# Designing a minibinder against a WLM domain-containing protein

This site on the WLM domain-containing protein of *Anaerotruncus colihominis* mixes nonpolar side chains with charged ones, spread over helices, loops and a strand. The chemical problem is to cover greasy surface without stripping water from polar groups that then find no partner.

Target sequence: MRRFKDPFLNSPCGLLALAFAELYPGKEYDAQLVPDIVDKEGSQVCGCTTIPKEPGERPLVEISGQLRIVDMLEIFAHELAHVATGNQEDDHGPKFEEAFEAIHAKYEELAEQYLGNEKEQDHE

Starting binder, 93 residues: GFVRILFRYSLEESEKYPYQFFDKNGNVVLRAKSIKELKEKLKKLPPERRENVLQFARWAVEEYSKDLKDKKLSPLDRKLFEKSRKEYEEVLQ

All structures and outcomes here are computed, with nothing measured in a lab. Each variant is built on the current lead, initially the starting binder, and compared with it. Residues are the binder's unless marked as the target's.

## Variant 1

Tyr19 to Phe with Gln20 to Arg leaves predicted binding about the same, so the lead stays. In strand 1, Tyr19 grazes target Pro7 and Phe8, while Phe19 has no stable contact. Both Gln20 and Arg20 only brush target Asp6. The pose shifts, but there seems little here to lose.

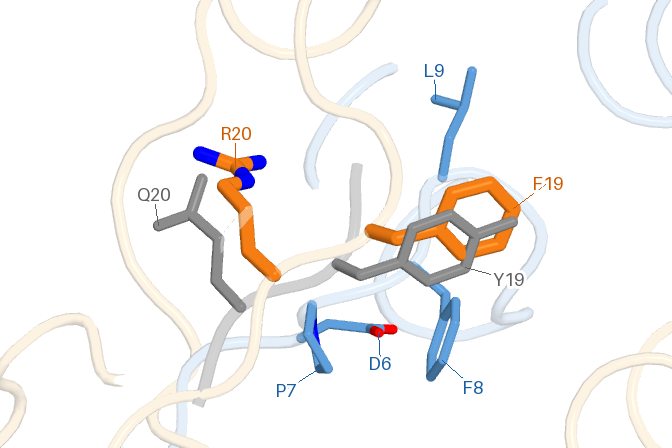
Tyr19 to Phe and Gln20 to Arg, with old side chains gray, new ones orange, and target Asp6, Pro7, Phe8 and Leu9 blue. Dashes in these pictures mark polar contacts in a single prediction; the text follows the consensus of the predictions, so the two can differ.

## Variant 2

Ile35 to Val with Leu76 to Ile ranks level with the lead and is not kept. Position 35, in helix 2, is off the interface. In helix 4, Ile76 keeps leucine's contacts with target Ala111 and Glu112 but drops target Glu108, suggesting some freedom of shape.

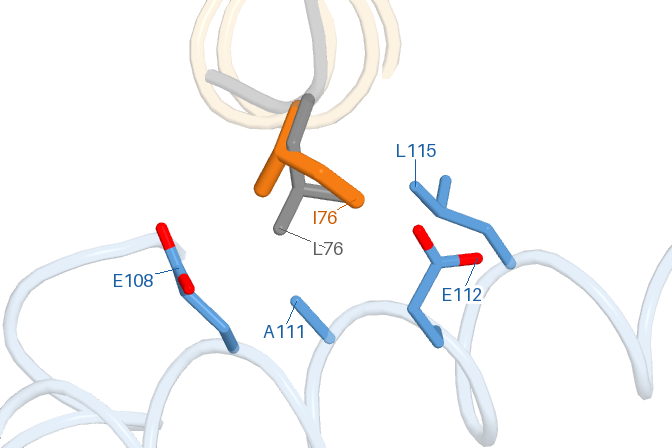
Leu76 to Ile beside target Glu108, Ala111, Glu112 and Leu115.

## Variant 3

Asp67 to Val with Phe81 to Tyr ranks far worse, and no reliable pose emerges. In the lead, Asp67 of helix 3 forms a salt bridge with target Arg68 and hydrogen bonds to the backbone of target Ile69 and Val70. Valine can do neither. Phe81 of helix 4 nestles among target Pro12, Ile69, Val70 and Leu73, an awkward place for a hydroxyl. Either substitution could be responsible.

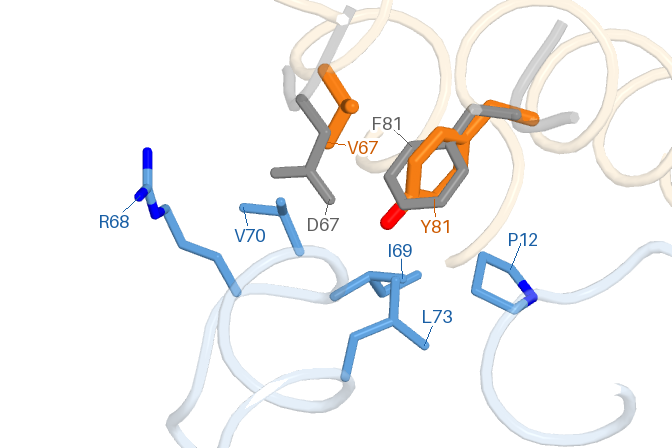
Phe81 to Tyr and Asp67 to Val with target Pro12, Arg68, Ile69, Val70 and Leu73.

## Variant 4

Val3 to Pro with Phe21 to Gln is predicted to strengthen binding and becomes the current lead. In the N-terminal loop, position 3 trades a faint contact with target Phe4 for one with target Leu33. Position 21, in strand 1, stays off the target. Lys83 gains packing against target Glu118, while Leu11 loses target Leu18. These contacts do not clearly explain the gain.

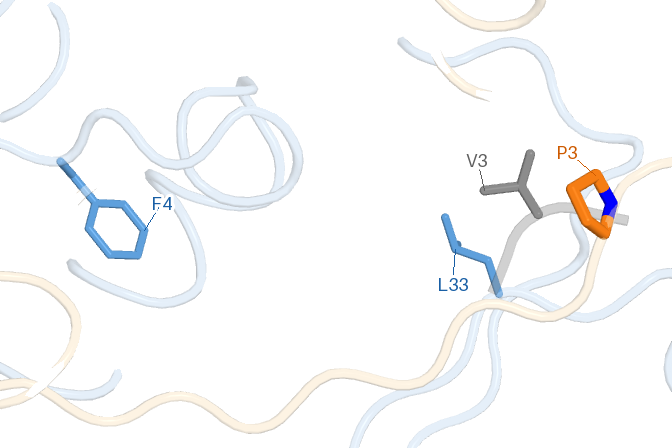
Val3 to Pro near target Phe4 and Leu33.

## Variant 5

Tyr19 to Phe with Leu73 to Phe comes out behind in the prediction. Position 19 still meets target Lys5, and loop position 73 still meets target Val70. Since Phe19 is tolerated in variant 1, the bulkier ring at 73 is the likelier cause, though no lost contact shows it.

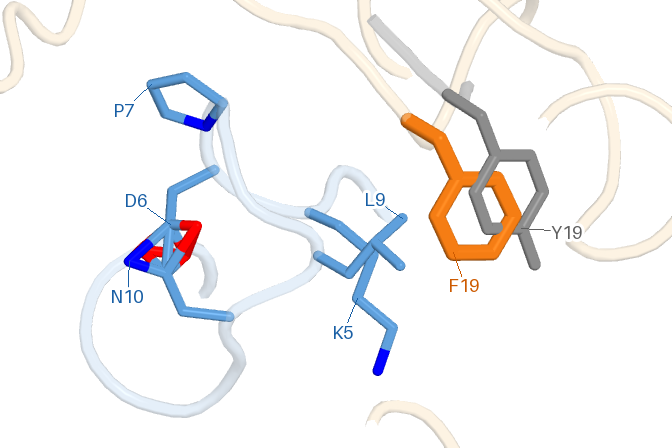
Tyr19 to Phe near target Lys5, Asp6 and Pro7.

## Variant 6

Tyr19 to Phe with Tyr88 to Phe makes little predicted difference, and the lead stands. Phe19 slips off target Lys5, while Phe88 in helix 4 settles more firmly against target Phe8. Neither hydroxyl appears essential.

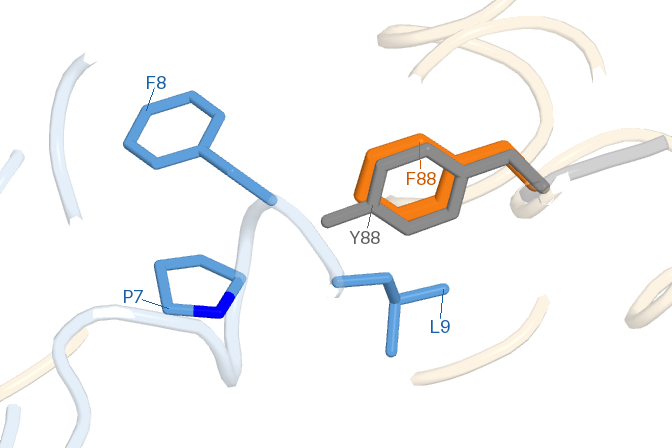
Tyr88 to Phe beside target Pro7, Phe8 and Leu9.

## Variant 7

With Arg4 to Ile and Leu80 to Ser, predicted binding is weaker. Leu80 of helix 4 fills a patch formed by target Leu15, Tyr107, Ala111, Tyr114 and Leu115; small, polar serine scarcely reaches the last of these. Loop position 4 also loses its hydrogen bond to target Gln32 and its contact with target Val34. Both substitutions plausibly contribute.

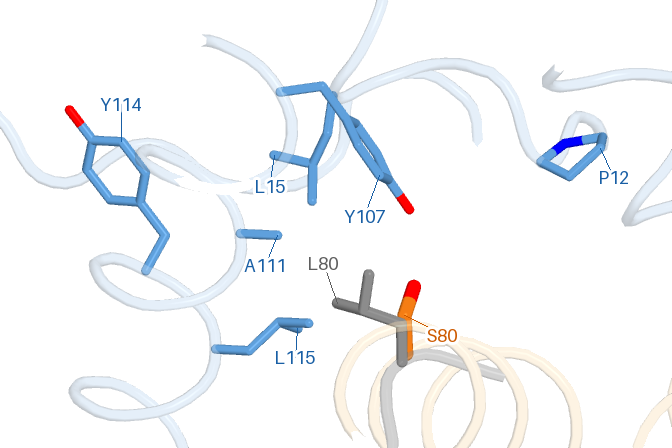
Leu80 to Ser among target Leu15, Tyr107, Ala111, Tyr114 and Leu115.

## Variant 8

Pro75 to Glu with Lys83 to Ile ranks better, and both helix 4 substitutions are carried forward. Ile83 gives up the salt bridge to target Glu118 but still lies against that residue and target Tyr114. Ser84 gains a hydrogen bond to the backbone of target Asn10. The charge pair seems dispensable, although Glu75, off the interface, might help indirectly.

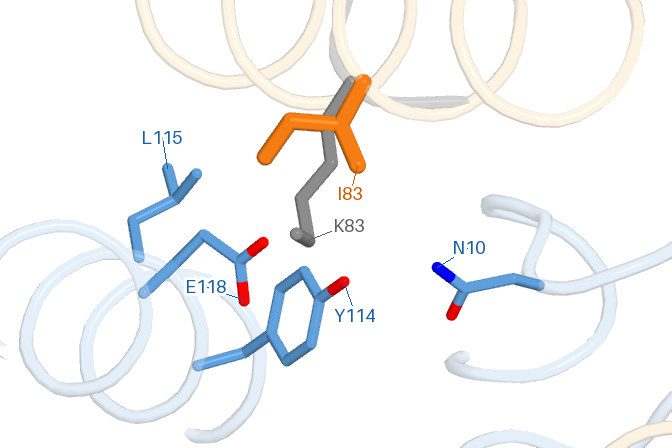
Lys83 to Ile with target Asn10, Tyr114, Leu115 and Glu118.

## Variant 9

Gln21 to Val with Leu80 to Tyr falls far behind in the prediction, and the binder cannot be placed with confidence. Gln21 has shown no stable target contact, so suspicion falls on tyrosine being too large for the hydrophobic patch that Leu80 occupies. An effect of Val21 remains possible.

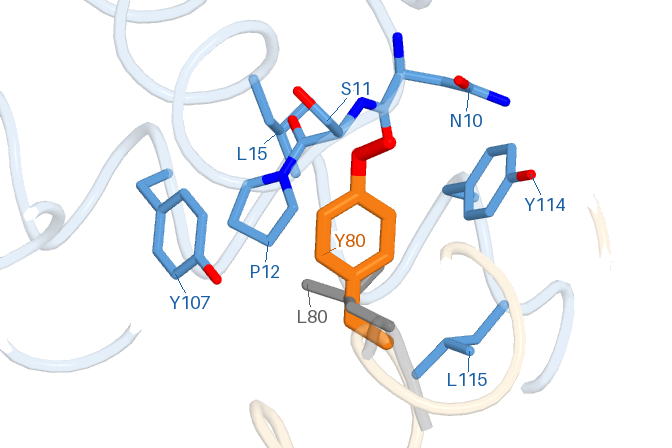
Leu80 to Tyr among target Pro12, Leu15, Tyr107, Tyr114 and Leu115.

## Variant 10

Ile5 to Gly with Asp67 to Ser is expected to reduce affinity. Serine keeps the hydrogen bond to the backbone of target Ile69 but loses the one to target Val70 and the salt bridge to target Arg68. The N-terminal loop loses its backbone bond to target Leu33, and Arg4 lets go of target Gln32 and Val34, perhaps because glycine loosens the chain.

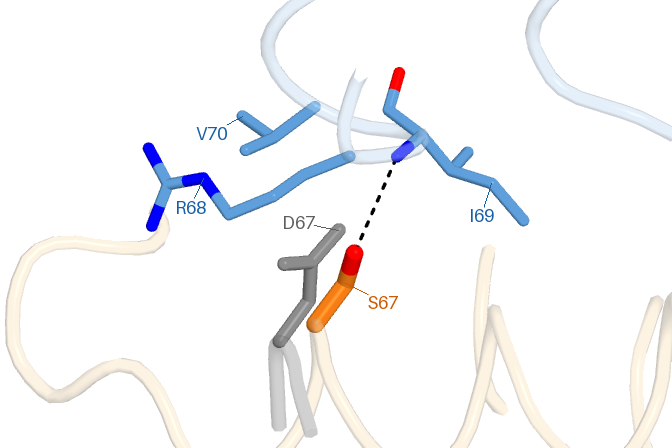
Asp67 to Ser beside target Arg68, Ile69 and Val70.

## Variant 11

Asp67 to Trp with Ser84 to Leu ranks much worse, leaving no trustworthy pose to inspect. Tryptophan cannot replace the carboxylate's bonds around target Arg68, and leucine lacks the hydroxyl that bonds to the backbone of target Asn10. Added bulk may compound either loss.

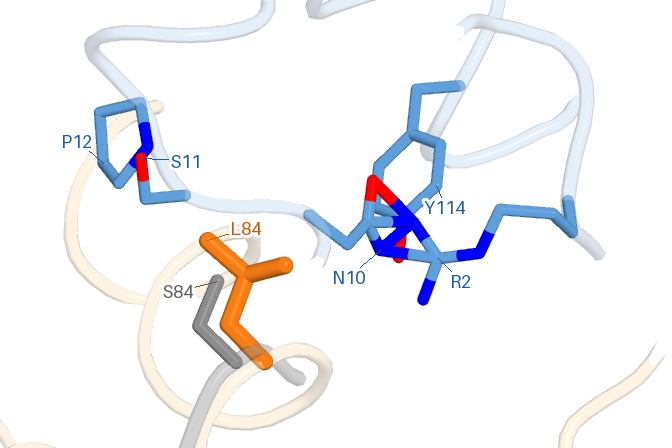
Ser84 to Leu near target Asn10, Ser11, Pro12 and Tyr114.

## Variant 12

Ser14 to Ala with Ile83 to Phe is predicted to weaken binding greatly. Phe83 still meets target Tyr114 and Glu118. In helix 1, Ala14 picks up target Phe4 and Lys5 where serine had no stable partner, while Tyr9 loses target Leu18 and Ala21. That loss may matter, but the contacts hardly explain so large a drop.

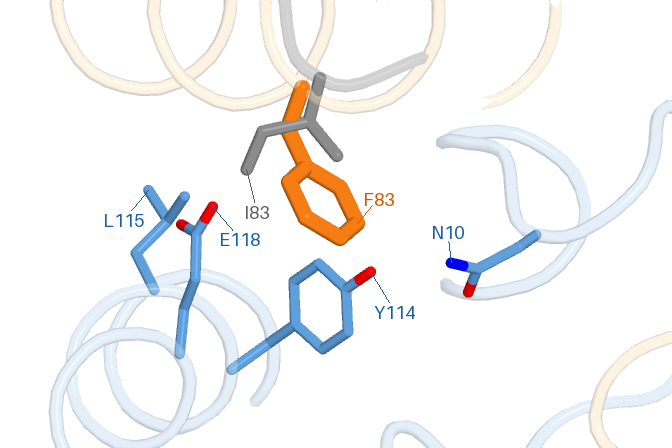
Ile83 to Phe with target Asn10, Tyr114, Leu115 and Glu118.

## Variant 13

Arg8 to Ser with Tyr64 to Met ranks worse. Loop residue Ser8 avoids the like charge of target Arg58, but reduces a salt bridge with target Asp30 to a hydrogen bond. In helix 3, Met64 keeps target Ile69 yet misses target Pro12, which the broader ring covers. Either loss could outweigh the relieved repulsion.

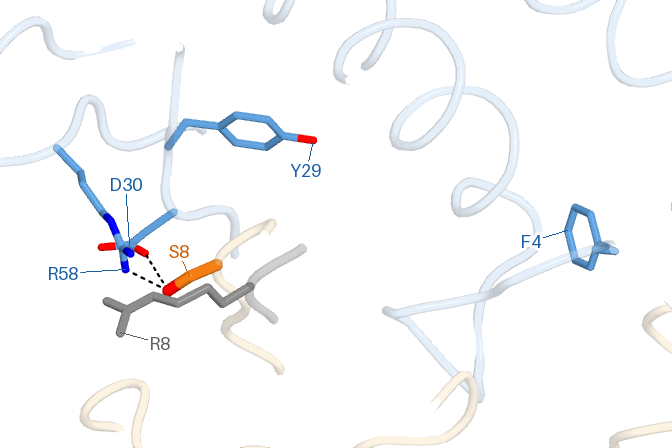
Arg8 to Ser near target Tyr29, Asp30 and Arg58.

## Variant 14

Leu11 to Lys with Leu76 to Asn comes out ahead in the prediction and takes over as lead. In helix 1, Lys11 preserves the contact with target Leu18, presumably through its hydrocarbon stem. Asn76 hydrogen bonds to target Glu108, where leucine only packed, and touches target Ala111 and Leu115. An amide may suit this acidic rim, even though Leu80 loses target Tyr107 and Ala111. Neither substitution is tested alone.

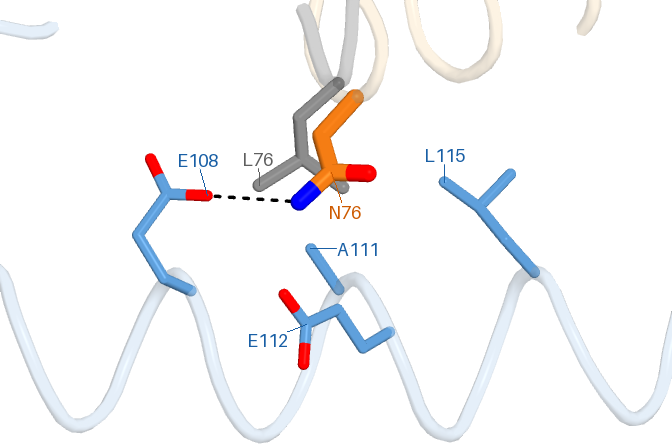
Leu76 to Asn beside target Glu108, Ala111, Glu112 and Leu115.

## Variant 15

With Gln20 to Asp and Ile83 to Trp, predicted binding is weaker. Position 20 remains marginal, brushing target Pro7. Trp83 keeps target Tyr114 and adds target Asn10, so extra contact does not guarantee a better rank. The cause is unclear.

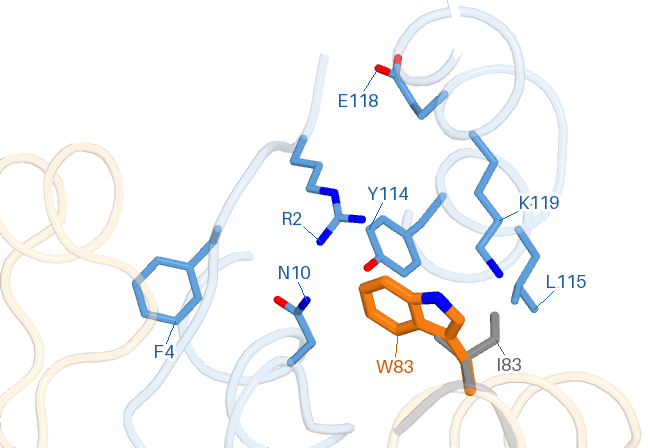
Ile83 to Trp with target Asn10, Tyr114, Leu115 and Glu118.

## Variant 16

Ile5 to Pro with Leu6 to Val is expected to enhance affinity, and this becomes the current lead. Pro5 loses the backbone hydrogen bond to target Leu33, and position 6 moves from target Gln32 to target Asp30. In the shifted pose, Arg4 gains a backbone hydrogen bond with target Gln32 and contact with target Pro35, while Lys11 forms a salt bridge with target Glu22. Proline and β-branched valine may restrict the loop to a more favorable alignment.

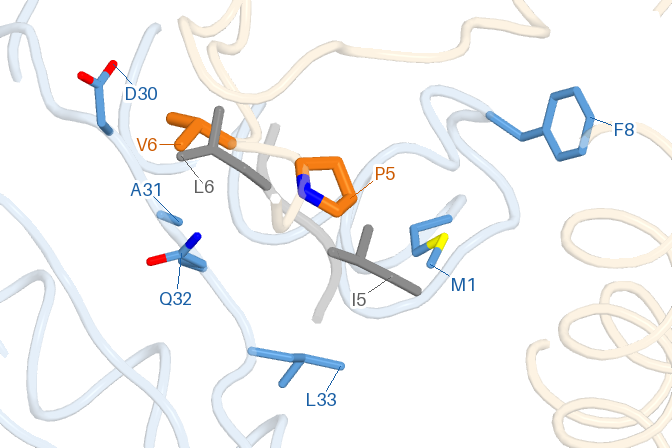
Ile5 to Pro and Leu6 to Val along target Asp30, Ala31, Gln32 and Leu33.

## Variant 17

Ser84 to Gly with Tyr88 to Thr ranks far worse. Both positions make at most glancing contacts, around target Leu9 to Pro12. Yet the pose shifts, costing Arg4 its backbone bond with target Gln32, Val6 its contact with target Asp30, and Lys11 its contact with target Leu18. Glycine and threonine are poor helix formers, so a disturbed helix 4 is one possible reason.

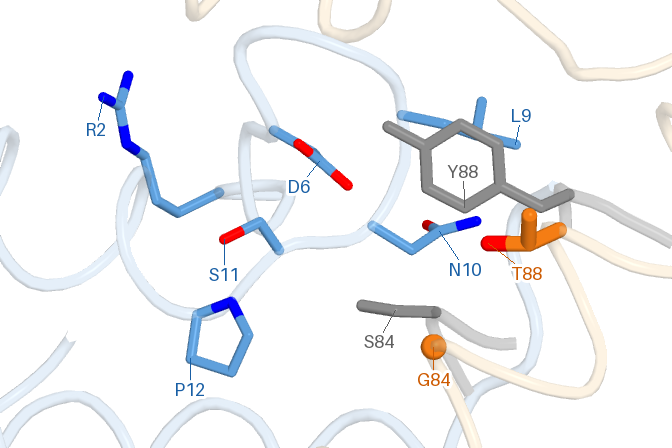
Tyr88 to Thr and Ser84 to Gly near target Leu9, Asn10, Ser11 and Pro12.

## Variant 18

Ala60 to Leu with Phe81 to Arg is expected to reduce affinity sharply. Position 60 in helix 3 only skims target Ile69 either way. Arg81 retains just a light touch on target Pro12, Ile69, Val70 and Leu73, where the phenyl ring sat snugly, and the binder moves. Placing a charge in this nonpolar pocket is the likely problem.

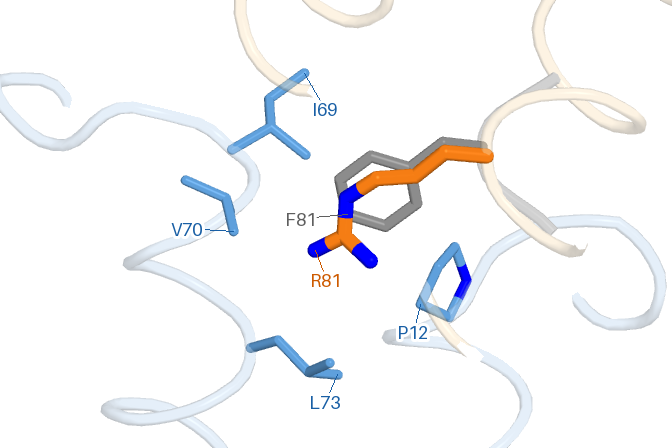
Phe81 to Arg among target Pro12, Ile69, Val70 and Leu73.

## Variant 19

Phe22 to Asp with Leu38 to Arg comes out far behind in the prediction. Phe22 in strand 1 merely grazes target Lys5; Leu38 in helix 2 and both replacements lack stable target contacts. Still, the pose changes and Phe7 leaves target Ala17 and Ala31. The new charges may disrupt the binder's own packing.

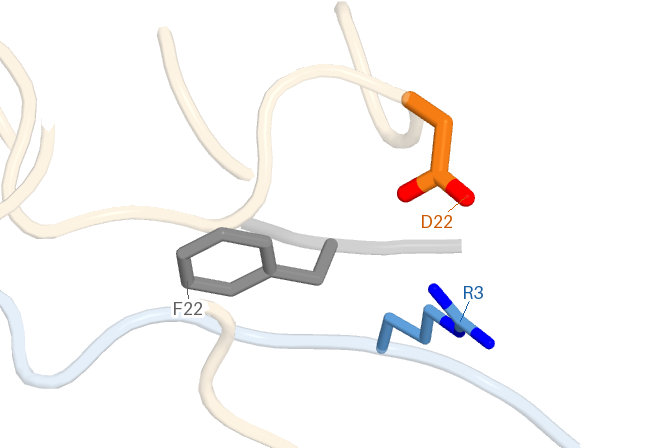
Phe22 to Asp near target Arg3, with the old binder laid onto the new pose.

## What the predictions favor

The best design is variant 16, which ranks far better than the start and has a confidently predicted interface. It carries Val3 to Pro, Ile5 to Pro, Leu6 to Val, Leu11 to Lys, Phe21 to Gln, Pro75 to Glu, Leu76 to Asn and Lys83 to Ile.

Final sequence: GFPRPVFRYSKEESEKYPYQQFDKNGNVVLRAKSIKELKEKLKKLPPERRENVLQFARWAVEEYSKDLKDKKLSENDRKLFEISRKEYEEVLQ

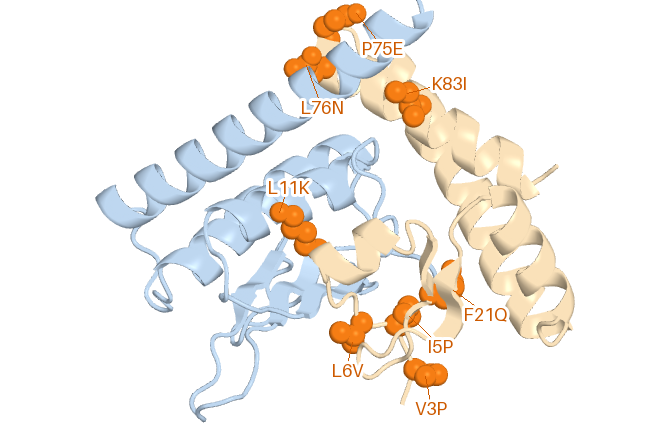
The final complex, with the target pale blue, the binder pale orange and side chains that differ from the start as orange spheres.

Because substitutions come in pairs, preferences at single positions are inferences. The predictions favor a closely fitted hydrophobic center, with Phe81 against target Pro12, Ile69, Val70 and Leu73, and the medium-sized Leu80 against target Leu15, Tyr114 and Leu115. Trp59, Tyr64 and Leu73 add cover around target Ile69 and Val70. Beside them, position 67 is best served by a short carboxylate that engages both target Arg68 and the adjacent backbone.

At the edges, the favored design places an amide at 76 by target Glu108, an aliphatic side chain at 83 on target Tyr114, and positive charges at 8 and 11 facing target Asp30 and Glu22. Its N-terminal loop, with prolines at 3 and 5, follows the target strand through backbone hydrogen bonds at Arg4 and Phe7.

The predictions disfavor designs that remove Asp67, put serine or tyrosine at 80, add polarity at 81, or place aromatics at 73 or 83. They also argue for caution with glycine in the binding loop or helix 4, and with charges in place of hydrophobic residues that may hold the binder itself together.